Fitting a minibinder to an arginine-rich surface

How can a small protein hold on to a surface crowded with positive charge? Arginine and lysine offer salt bridges, but they are flexible and already well served by water. This site on the UPF0102 protein CK501_12195, from Halomonadaceae, set several of them along a helix, beside a phenylalanine, a histidine and neighboring loops.

Target sequence: MDTRSQGRHAETAGADYLESRGLRILERNFNCRAGEIDLIGHDGESLVFIEVRARQEDALVDGATSVDERKRRKLIRAARFYLHRNGLNDCFCRFDMLAVTITREHHYEFEWITNAFDATP

Starting binder, 77 residues: HLSEQEKKNRELVEEGRRKIAEKLEELKKQGIKDEREVNQKVIDILIKYIDLLHDSDKDPADDFGDEVDDEVLAFVQ

In silico complex, binder last:
Amino acid sequence: MDTRSQGRHAETAGADYLESRGLRILERNFNCRAGEIDLIGHDGESLVFIEVRARQEDALVDGATSVDERKRRKLIRAARFYLHRNGLNDCFCRFDMLAVTITREHHYEFEWITNAFDATP
Amino acid sequence: HLSEQEKKNRELVEEGRRKIAEKLEELKKQGIKDEREVNQKVIDILIKYIDLLHDSDKDPADDFGDEVDDEVLAFVQ
């Protein structure tokens, strides 16, 4: 399995995991000129914008560690575009991260980090 | 020297800047300072102009977006 295919499998596994934990997936791979959002869902109270970060088990850098400032700005701006286009400006919102570790035996381990970014959409 | 698309993009960004400045002056006169509310009122303009930008080697969308974000933050503080 090549790296690109492994990445898409990790995102699909991540979406399945989030659904099993009570998130209703609204959109996958939202793209606009301002940026992109891996997953958009709703937890019954809040609209949740999710960045999926995948890594191999023995990678040097934890996939859950950081997002640079430029990428954060683009994510927040993409979220504003989504909210505007869908008429959802009054919804409670948050930004989460899903850390996905790909183990040697083709398994996935998940860490769902709620409120990973402190931002106003 | 600039490509035709880059020249058009500069004109679009400049027009967008003027419209955003006008909107912020309007909000100032109304006394509106809530960050989410200001962003909501500015985002229509930003979306319009970013969506109109032509593909080019020097795409200004990120820089324009960052500029507007900084402008809103300065406005609401």
């Amino acid at each position: 399995m090549d790296t690109r295919s492994q990445g898409r499998h990790a995102e699909t596994a991540g979406a399945d995991y989030l659904e099993s934990r009570g998130l209703r997936i609204l959109e996958r791979n939202f793209n606009c000129r301002a940026g992109e959002i891996d997953l958009i869902g709703h937890d019954g109270e809040s609209l949740v914008f999710i960045e999926v970060r995948a890594r191999q088990e023995d990678a040097l850098v934890d996939g859950a560690t950081s997002v640079d400032e430029r990428k954060r700005r683009k994510l927040i701006r993409a979220a504003r575009f989504y909210l505007h286009r869908n008429g959802l400006n009054d919804c409670f919102c948050r930004f989460d991260m899903l850390a996905v570790t790909i183990t040697r035996e083709h398994h996935y381990e998940f860490e769902w980090i709620t409120n990973a970014f402190d931002a106003t959409p | 020297h600039l490509s035709e698309q880059e020249k058009k993009n500069r004109e679009l960004v400049e027009e967008g800047r003027r419209k955003i400045a006008e909107k912020l002056e309007e909000l100032k006169k109304q006394g509106i300072k809530d960050e989410r509310e200001v962003n909501q009122k500015v985002i229509d303009i930003l979306i319009k102009y970013i969506d109109l930008l032509h593909d080019s080697d020097k795409d200004p969308a990120d820089d324009f977006g960052d500029e507007v974000d900084d402008e809103v933050l300065a406005f609401v503080q």

Every structure and outcome here reflects a computer model's view of the interface, not a laboratory measurement. Each variant was made from, and compared with, the best binder so far, called the baseline. Mutated residues always belong to the binder, and their contact partners to the target.

The first variant was N39->L + D44->E + D51->N. Originally, N39 lay against target R80, D44 hydrogen-bonded to H84, and D51 formed a salt bridge with R85. Predicted binding was greatly diminished. The variant could not be placed reliably, so no contacts explained the loss.

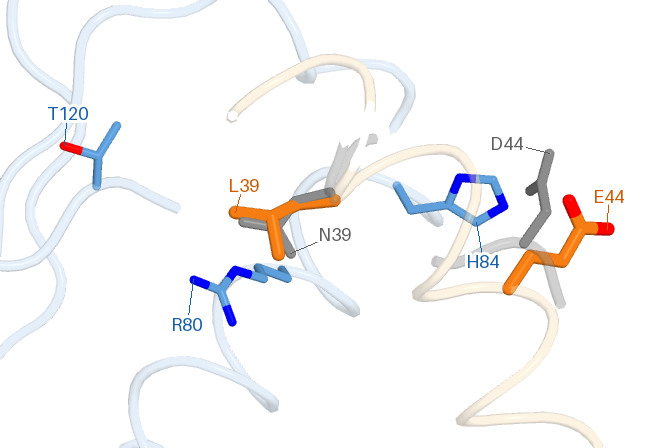
N39->L and D44->E near target R80, H84 and T120, with old side chains gray, new ones orange and target residues blue. Here and below, any dashes link polar atoms that lie close in one sampled model; the discussion ignores those that don't recur across predictions.

In D55->S + A61->F + D63->N, the first two residues had only grazed target R33, while D63 had paired with R70. Given these mutations, the model expected much weaker binding. No dependable pose emerged, though removing two acids near a basic surface may have contributed.

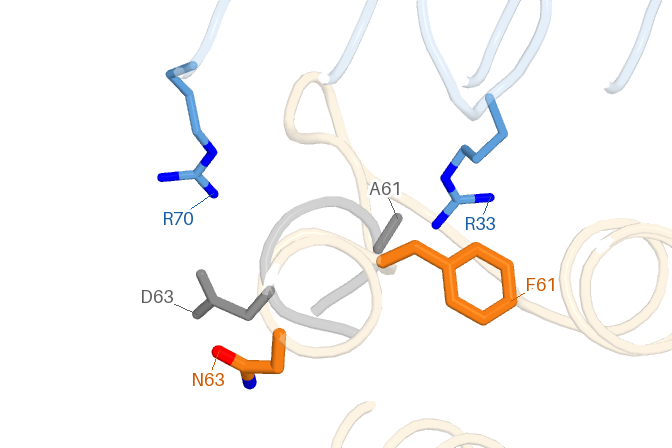
A61->F and D63->N near target R33 and R70, with the variant overlaid on the baseline pose.

Next came N39->Y + Q40->R + K58->E. N39 had touched target R80, Q40 had hydrogen-bonded to the N89 backbone, and K58 had no steady partner. The binding prediction was a gain, making this the baseline. In a shifted pose, Y39 rested on target R73, R40 brushed P121, and binder I43 gained contact with I76 and R77. Tyrosine's broad ring may suit lying along an arginine, but no single mutation could be credited.

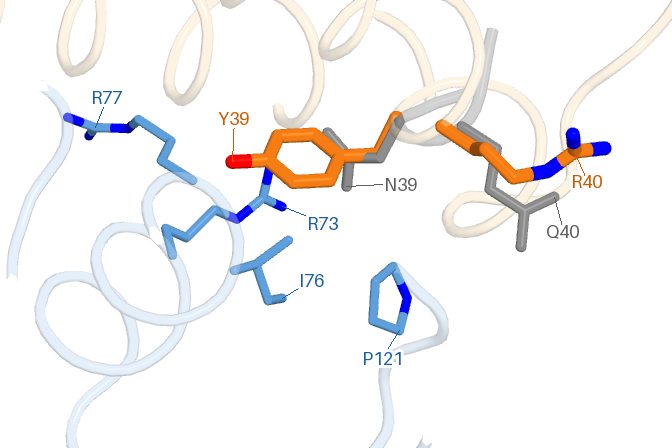
N39->Y and Q40->R with target R73, I76, R77 and P121, the old binder overlaid on the new pose.

E35->Y + A61->M + D62->K replaced two acids, then paired with target R73 and K74, and an alanine touching R33. Relative to the baseline, it was predicted to bind far worse. Y35 and K62 found no steady partners, and M61 scarcely reached R33. Placing a lysine near target K74 probably exchanged attraction for repulsion.

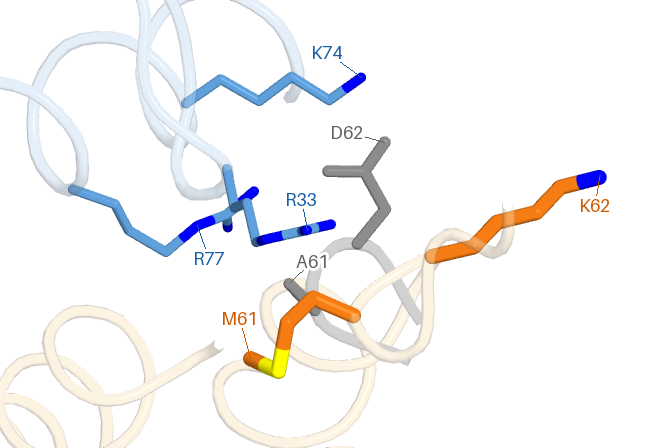
D62->K and A61->M with target R33, K74 and R77.

Before K19->A + D51->N + L73->E, K19 had no steady contact, D51 engaged target F81, H84 and R85, and L73 leaned on target R73. This variant showed a gain in computed affinity and became the baseline. The pose moved: binder E73 formed a salt bridge with target R73, N51 grazed R33, and binder R36 hydrogen-bonded to the N89 and P121 backbones. The new charge pair plausibly helped, although it was not tested alone.

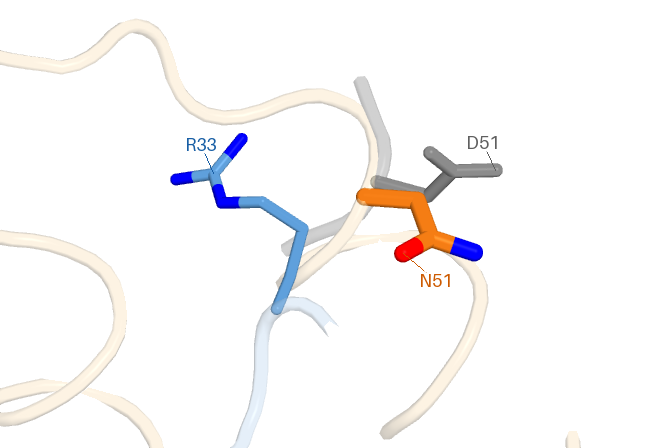
D51->N beside target R33, the old binder overlaid on the new pose.

Y39->D + D62->E + D66->Q altered a tyrosine now resting on target R80, the partner of K74, and an acid bridging R70 and R77. Modelled affinity decreased sharply. E62 kept its salt bridge, but Q66 hardly touched R70. In a shifted pose, D39 paired with target R72 and R73 but approached the like-charged E69, and binder R36 lost its backbone bonds. The new salt bridges apparently could not repay those losses.

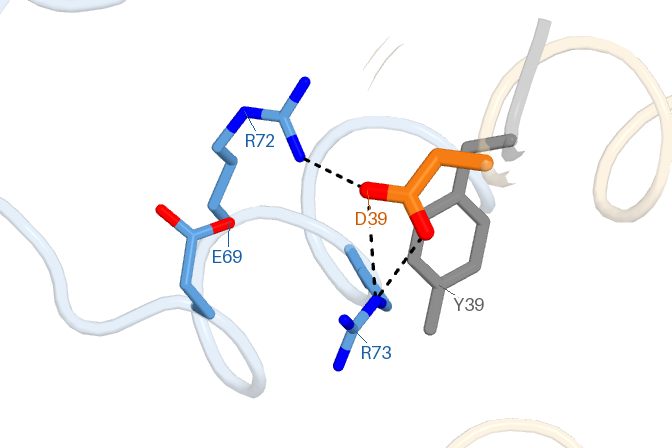
Y39->D with target E69, R72 and R73, the old binder overlaid on the new pose.

With I50->L + D66->S + D70->S, the old isoleucine had contacted target R33, A34 and F81, and the two acids had held R70, R73 and R77. Predicted binding was greatly reduced. L50 retained only A34, and neither serine made firm contact. Short, neutral serine was probably a poor substitute for a carboxylate facing arginines, and the reduced packing may have added to the cost.

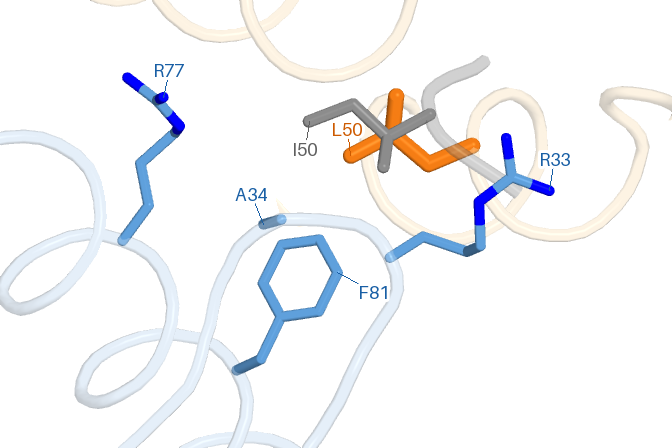
I50->L with target R33, A34, R77 and F81.

R40->Q + L53->V changed an arginine now bonded to target D90 and the N89 backbone, and a leucine whose backbone bonded to R33. The model expected much poorer binding. V53 preserved the backbone bond, whereas Q40 merely rested against N89. This pointed to the arginine's lost polar contacts as the likelier cause.

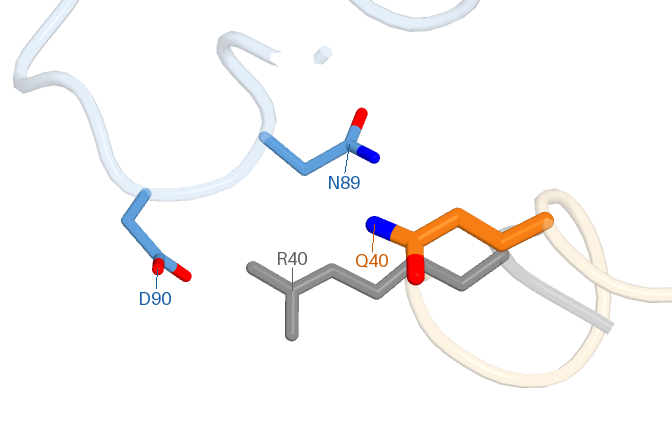
R40->Q with target N89 and D90.

L53->M + D62->G changed the same leucine beside target R33, along with the aspartate paired with K74. The prediction was a loss of binding. M53 kept the backbone bond, and G62 made only glancing contacts. Binder D59 picked up salt bridges to target R70 and K74, perhaps cushioning the loss.

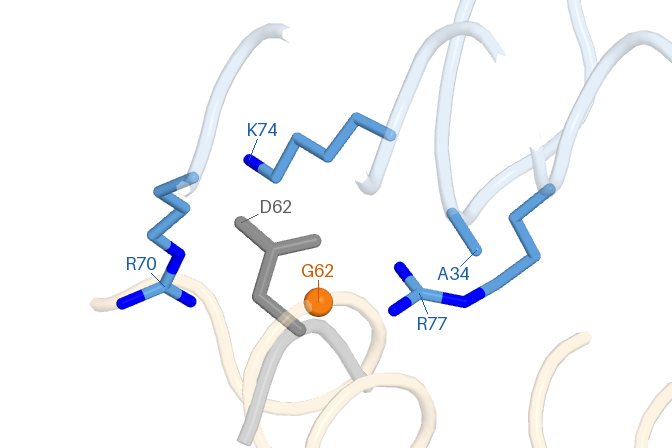
D62->G with target A34, R70, K74 and R77.

I43->D + I50->H replaced two isoleucines, the first against target R80, F81 and H84, the second against R33, A34 and F81. This variant was predicted to bind far worse than the baseline. The pose shifted, D43 paired with R77, and H50 kept R33 and A34. Neither touched F81, suggesting that nonpolar cover for this ring was worth more than another salt bridge.

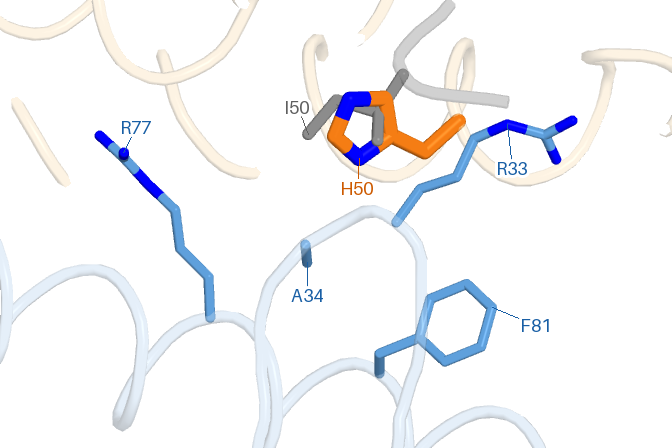
I50->H with target R33, A34, R77 and F81.

In R36->Q + I50->V + D62->E, R36 had bonded to the target's N89 and P121 backbones, I50 had touched R33, A34 and F81, and D62 had paired with K74. The variant showed a large loss of computed affinity. Q36 only skimmed target D118, A119 and T120, V50 lost A34, and E62 still held K74. Glutamine probably lacked the reach and hydrogen-bond donors to span both backbone sites.

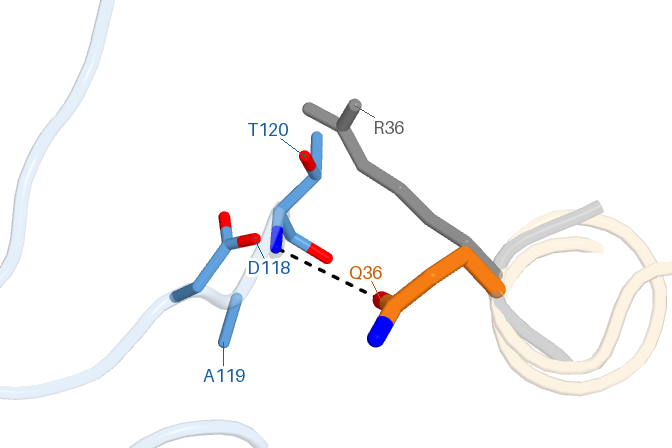
R36->Q with target D118, A119 and T120, the old binder overlaid on the new pose.

S56->V + P60->L involved two residues without steady target contacts. Modelled affinity increased, and this became the baseline. Neither new side chain engaged the target, but binder I50 gained packing against R77 and binder H54 against R33, while L53 lost its backbone bond. The contacts did not clearly explain the gain; one possibility is a better-shaped junction between the binder's second and third helices.

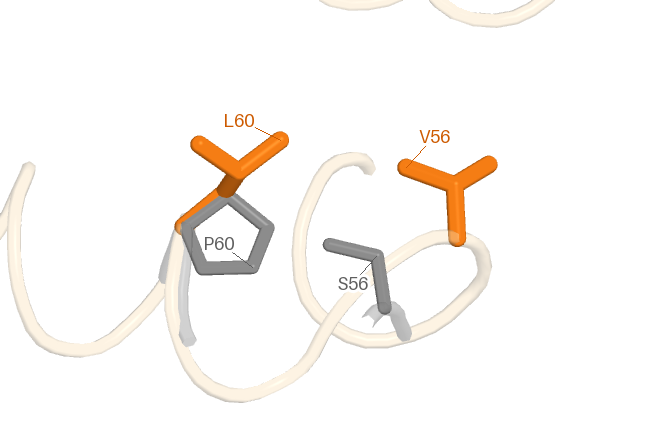
S56->V and P60->L, the old binder overlaid on the new pose, with no target residue near enough to draw.

R40->Y + I43->N + G65->W altered the partner of target N89 and D90, the isoleucine on R80, F81 and H84, and a glycine whose backbone bonded to R77. Predicted binding fell steeply. In a shifted pose, Y40 lay against H84 and N89, N43 hydrogen-bonded to H84, and W65 contacted A34, R77 and F81. The added aromatic bulk seemingly could not replace the lost bonds and isoleucine packing.

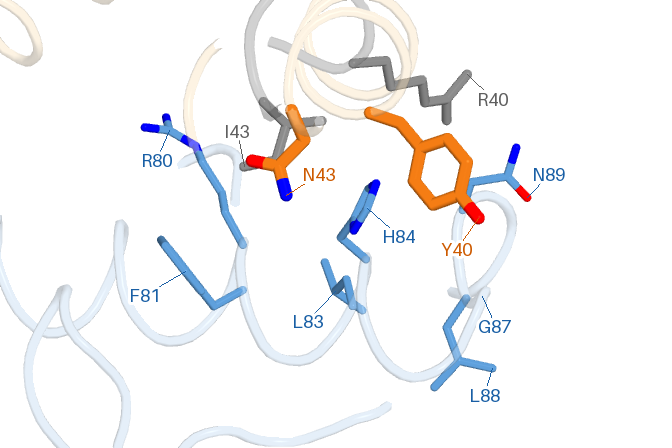
R40->Y and I43->N with target residues including R80, F81, H84 and N89.

R36->Y + R40->S + D44->Q replaced both arginines holding the target's loops at N89, D90 and P121, plus the aspartate bonded to H84. The model expected much weaker binding. Y36 kept a bond to N89 but only leaned on P121, S40 lost contact, and Q44 touched H84 without a hydrogen bond. The loops again appeared to favor long, positively charged donors.

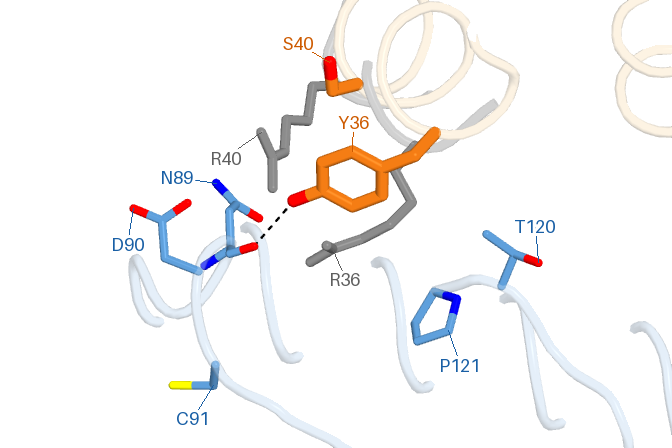
R36->Y and R40->S with target N89, D90, C91, T120 and P121.

D62->F + D69->A exchanged the acids paired with target K74 and R77 for nonpolar residues. The binding prediction was a large loss. No reliable pose was available to explain it, though giving up two charge pairs at once was a plausible cause.

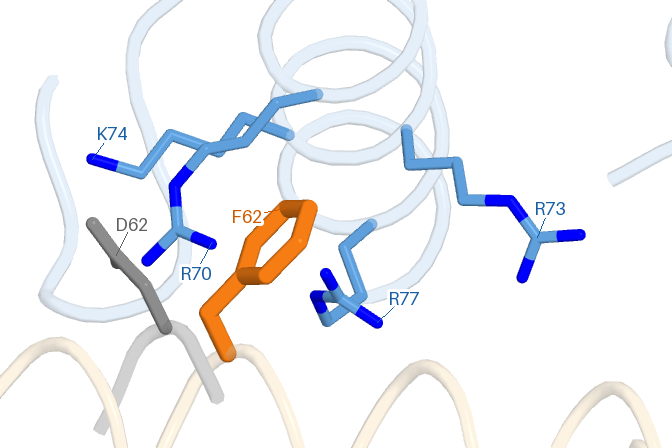
D62->F with target R70, R73, K74 and R77.

Before D62->N + D66->E + E73->L, D62 paired with target K74, D66 with R70 and R77, and E73 with R73. The variant was predicted to bind worse than the baseline. N62 barely reached K74 and L73 had no steady partner, while E66 bridged R73 and R77. Retaining an acid at position 66 may have limited the damage.

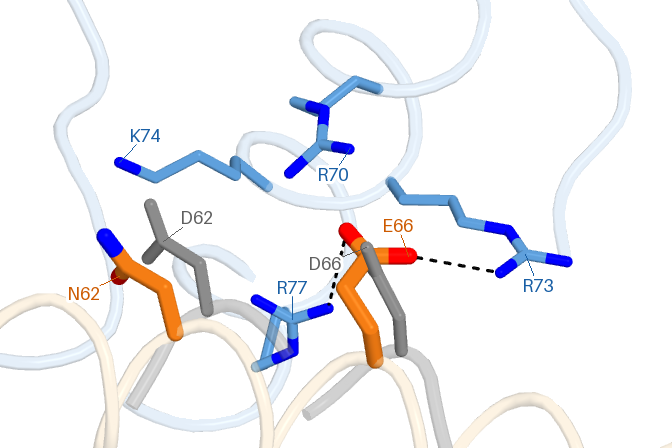
D66->E and D62->N with target R70, R73, K74 and R77.

D44->E + D69->F changed the aspartates bonded to target H84 and R77. Computed affinity was lower than the baseline's. E44 touched H84 without the hydrogen bond, and F69 lay against R73 and I76. The new packing apparently did not make up for the polar contacts it replaced.

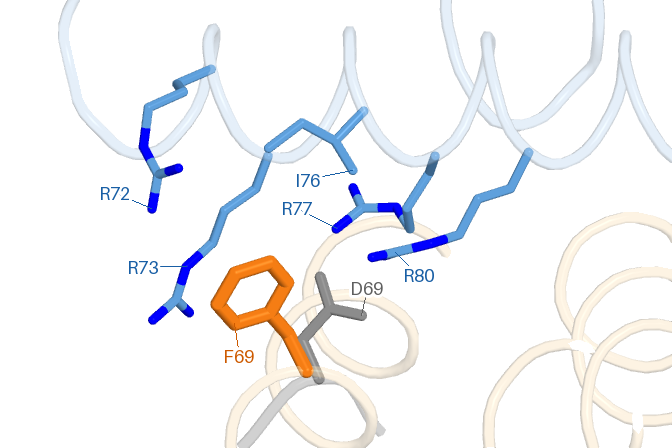
D69->F with target R72, R73, I76, R77 and R80.

The best design overall carried K19->A + N39->Y + Q40->R + D51->N + S56->V + K58->E + P60->L + L73->E. It was predicted to bind far better than the starting binder, with a confidently modelled interface.

Final sequence: HLSEQEKKNRELVEEGRRAIAEKLEELKKQGIKDEREVYRKVIDILIKYINLLHDVDEDLADDFGDEVDDEVEAFVQ

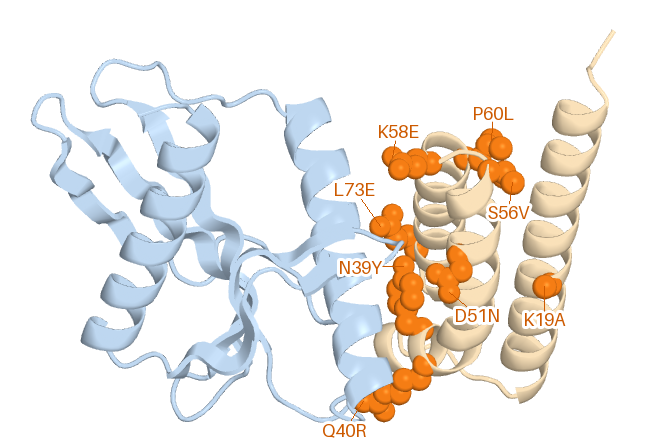
The final complex, with the target pale blue, the binder pale orange and side chains that differ from the start as orange spheres.

The predictions favored three features in a binder for this target. The first was an acidic face on the binder's third helix, where D62, D63, D66, D69, D70 and E73 met target R70, R73, K74 and R77. The second was a nonpolar patch on the second helix, where I43, L46, I47 and I50 gathered around target F81, flanked by Y39 on target R80 and D44 on target H84. The third was a pair of binder arginines, R36 and R40, reaching the target's N89 and P121 backbones and D90.

The predictions disfavored variants that neutralized or reversed the third helix's contacting acids, made I43 polar, reshaped I50 or replaced either arginine, even when new contacts appeared. They also favored V56 with L60, away from direct contact. Because every variant combined mutations, these preferences were firmer for groups of residues than for any one position.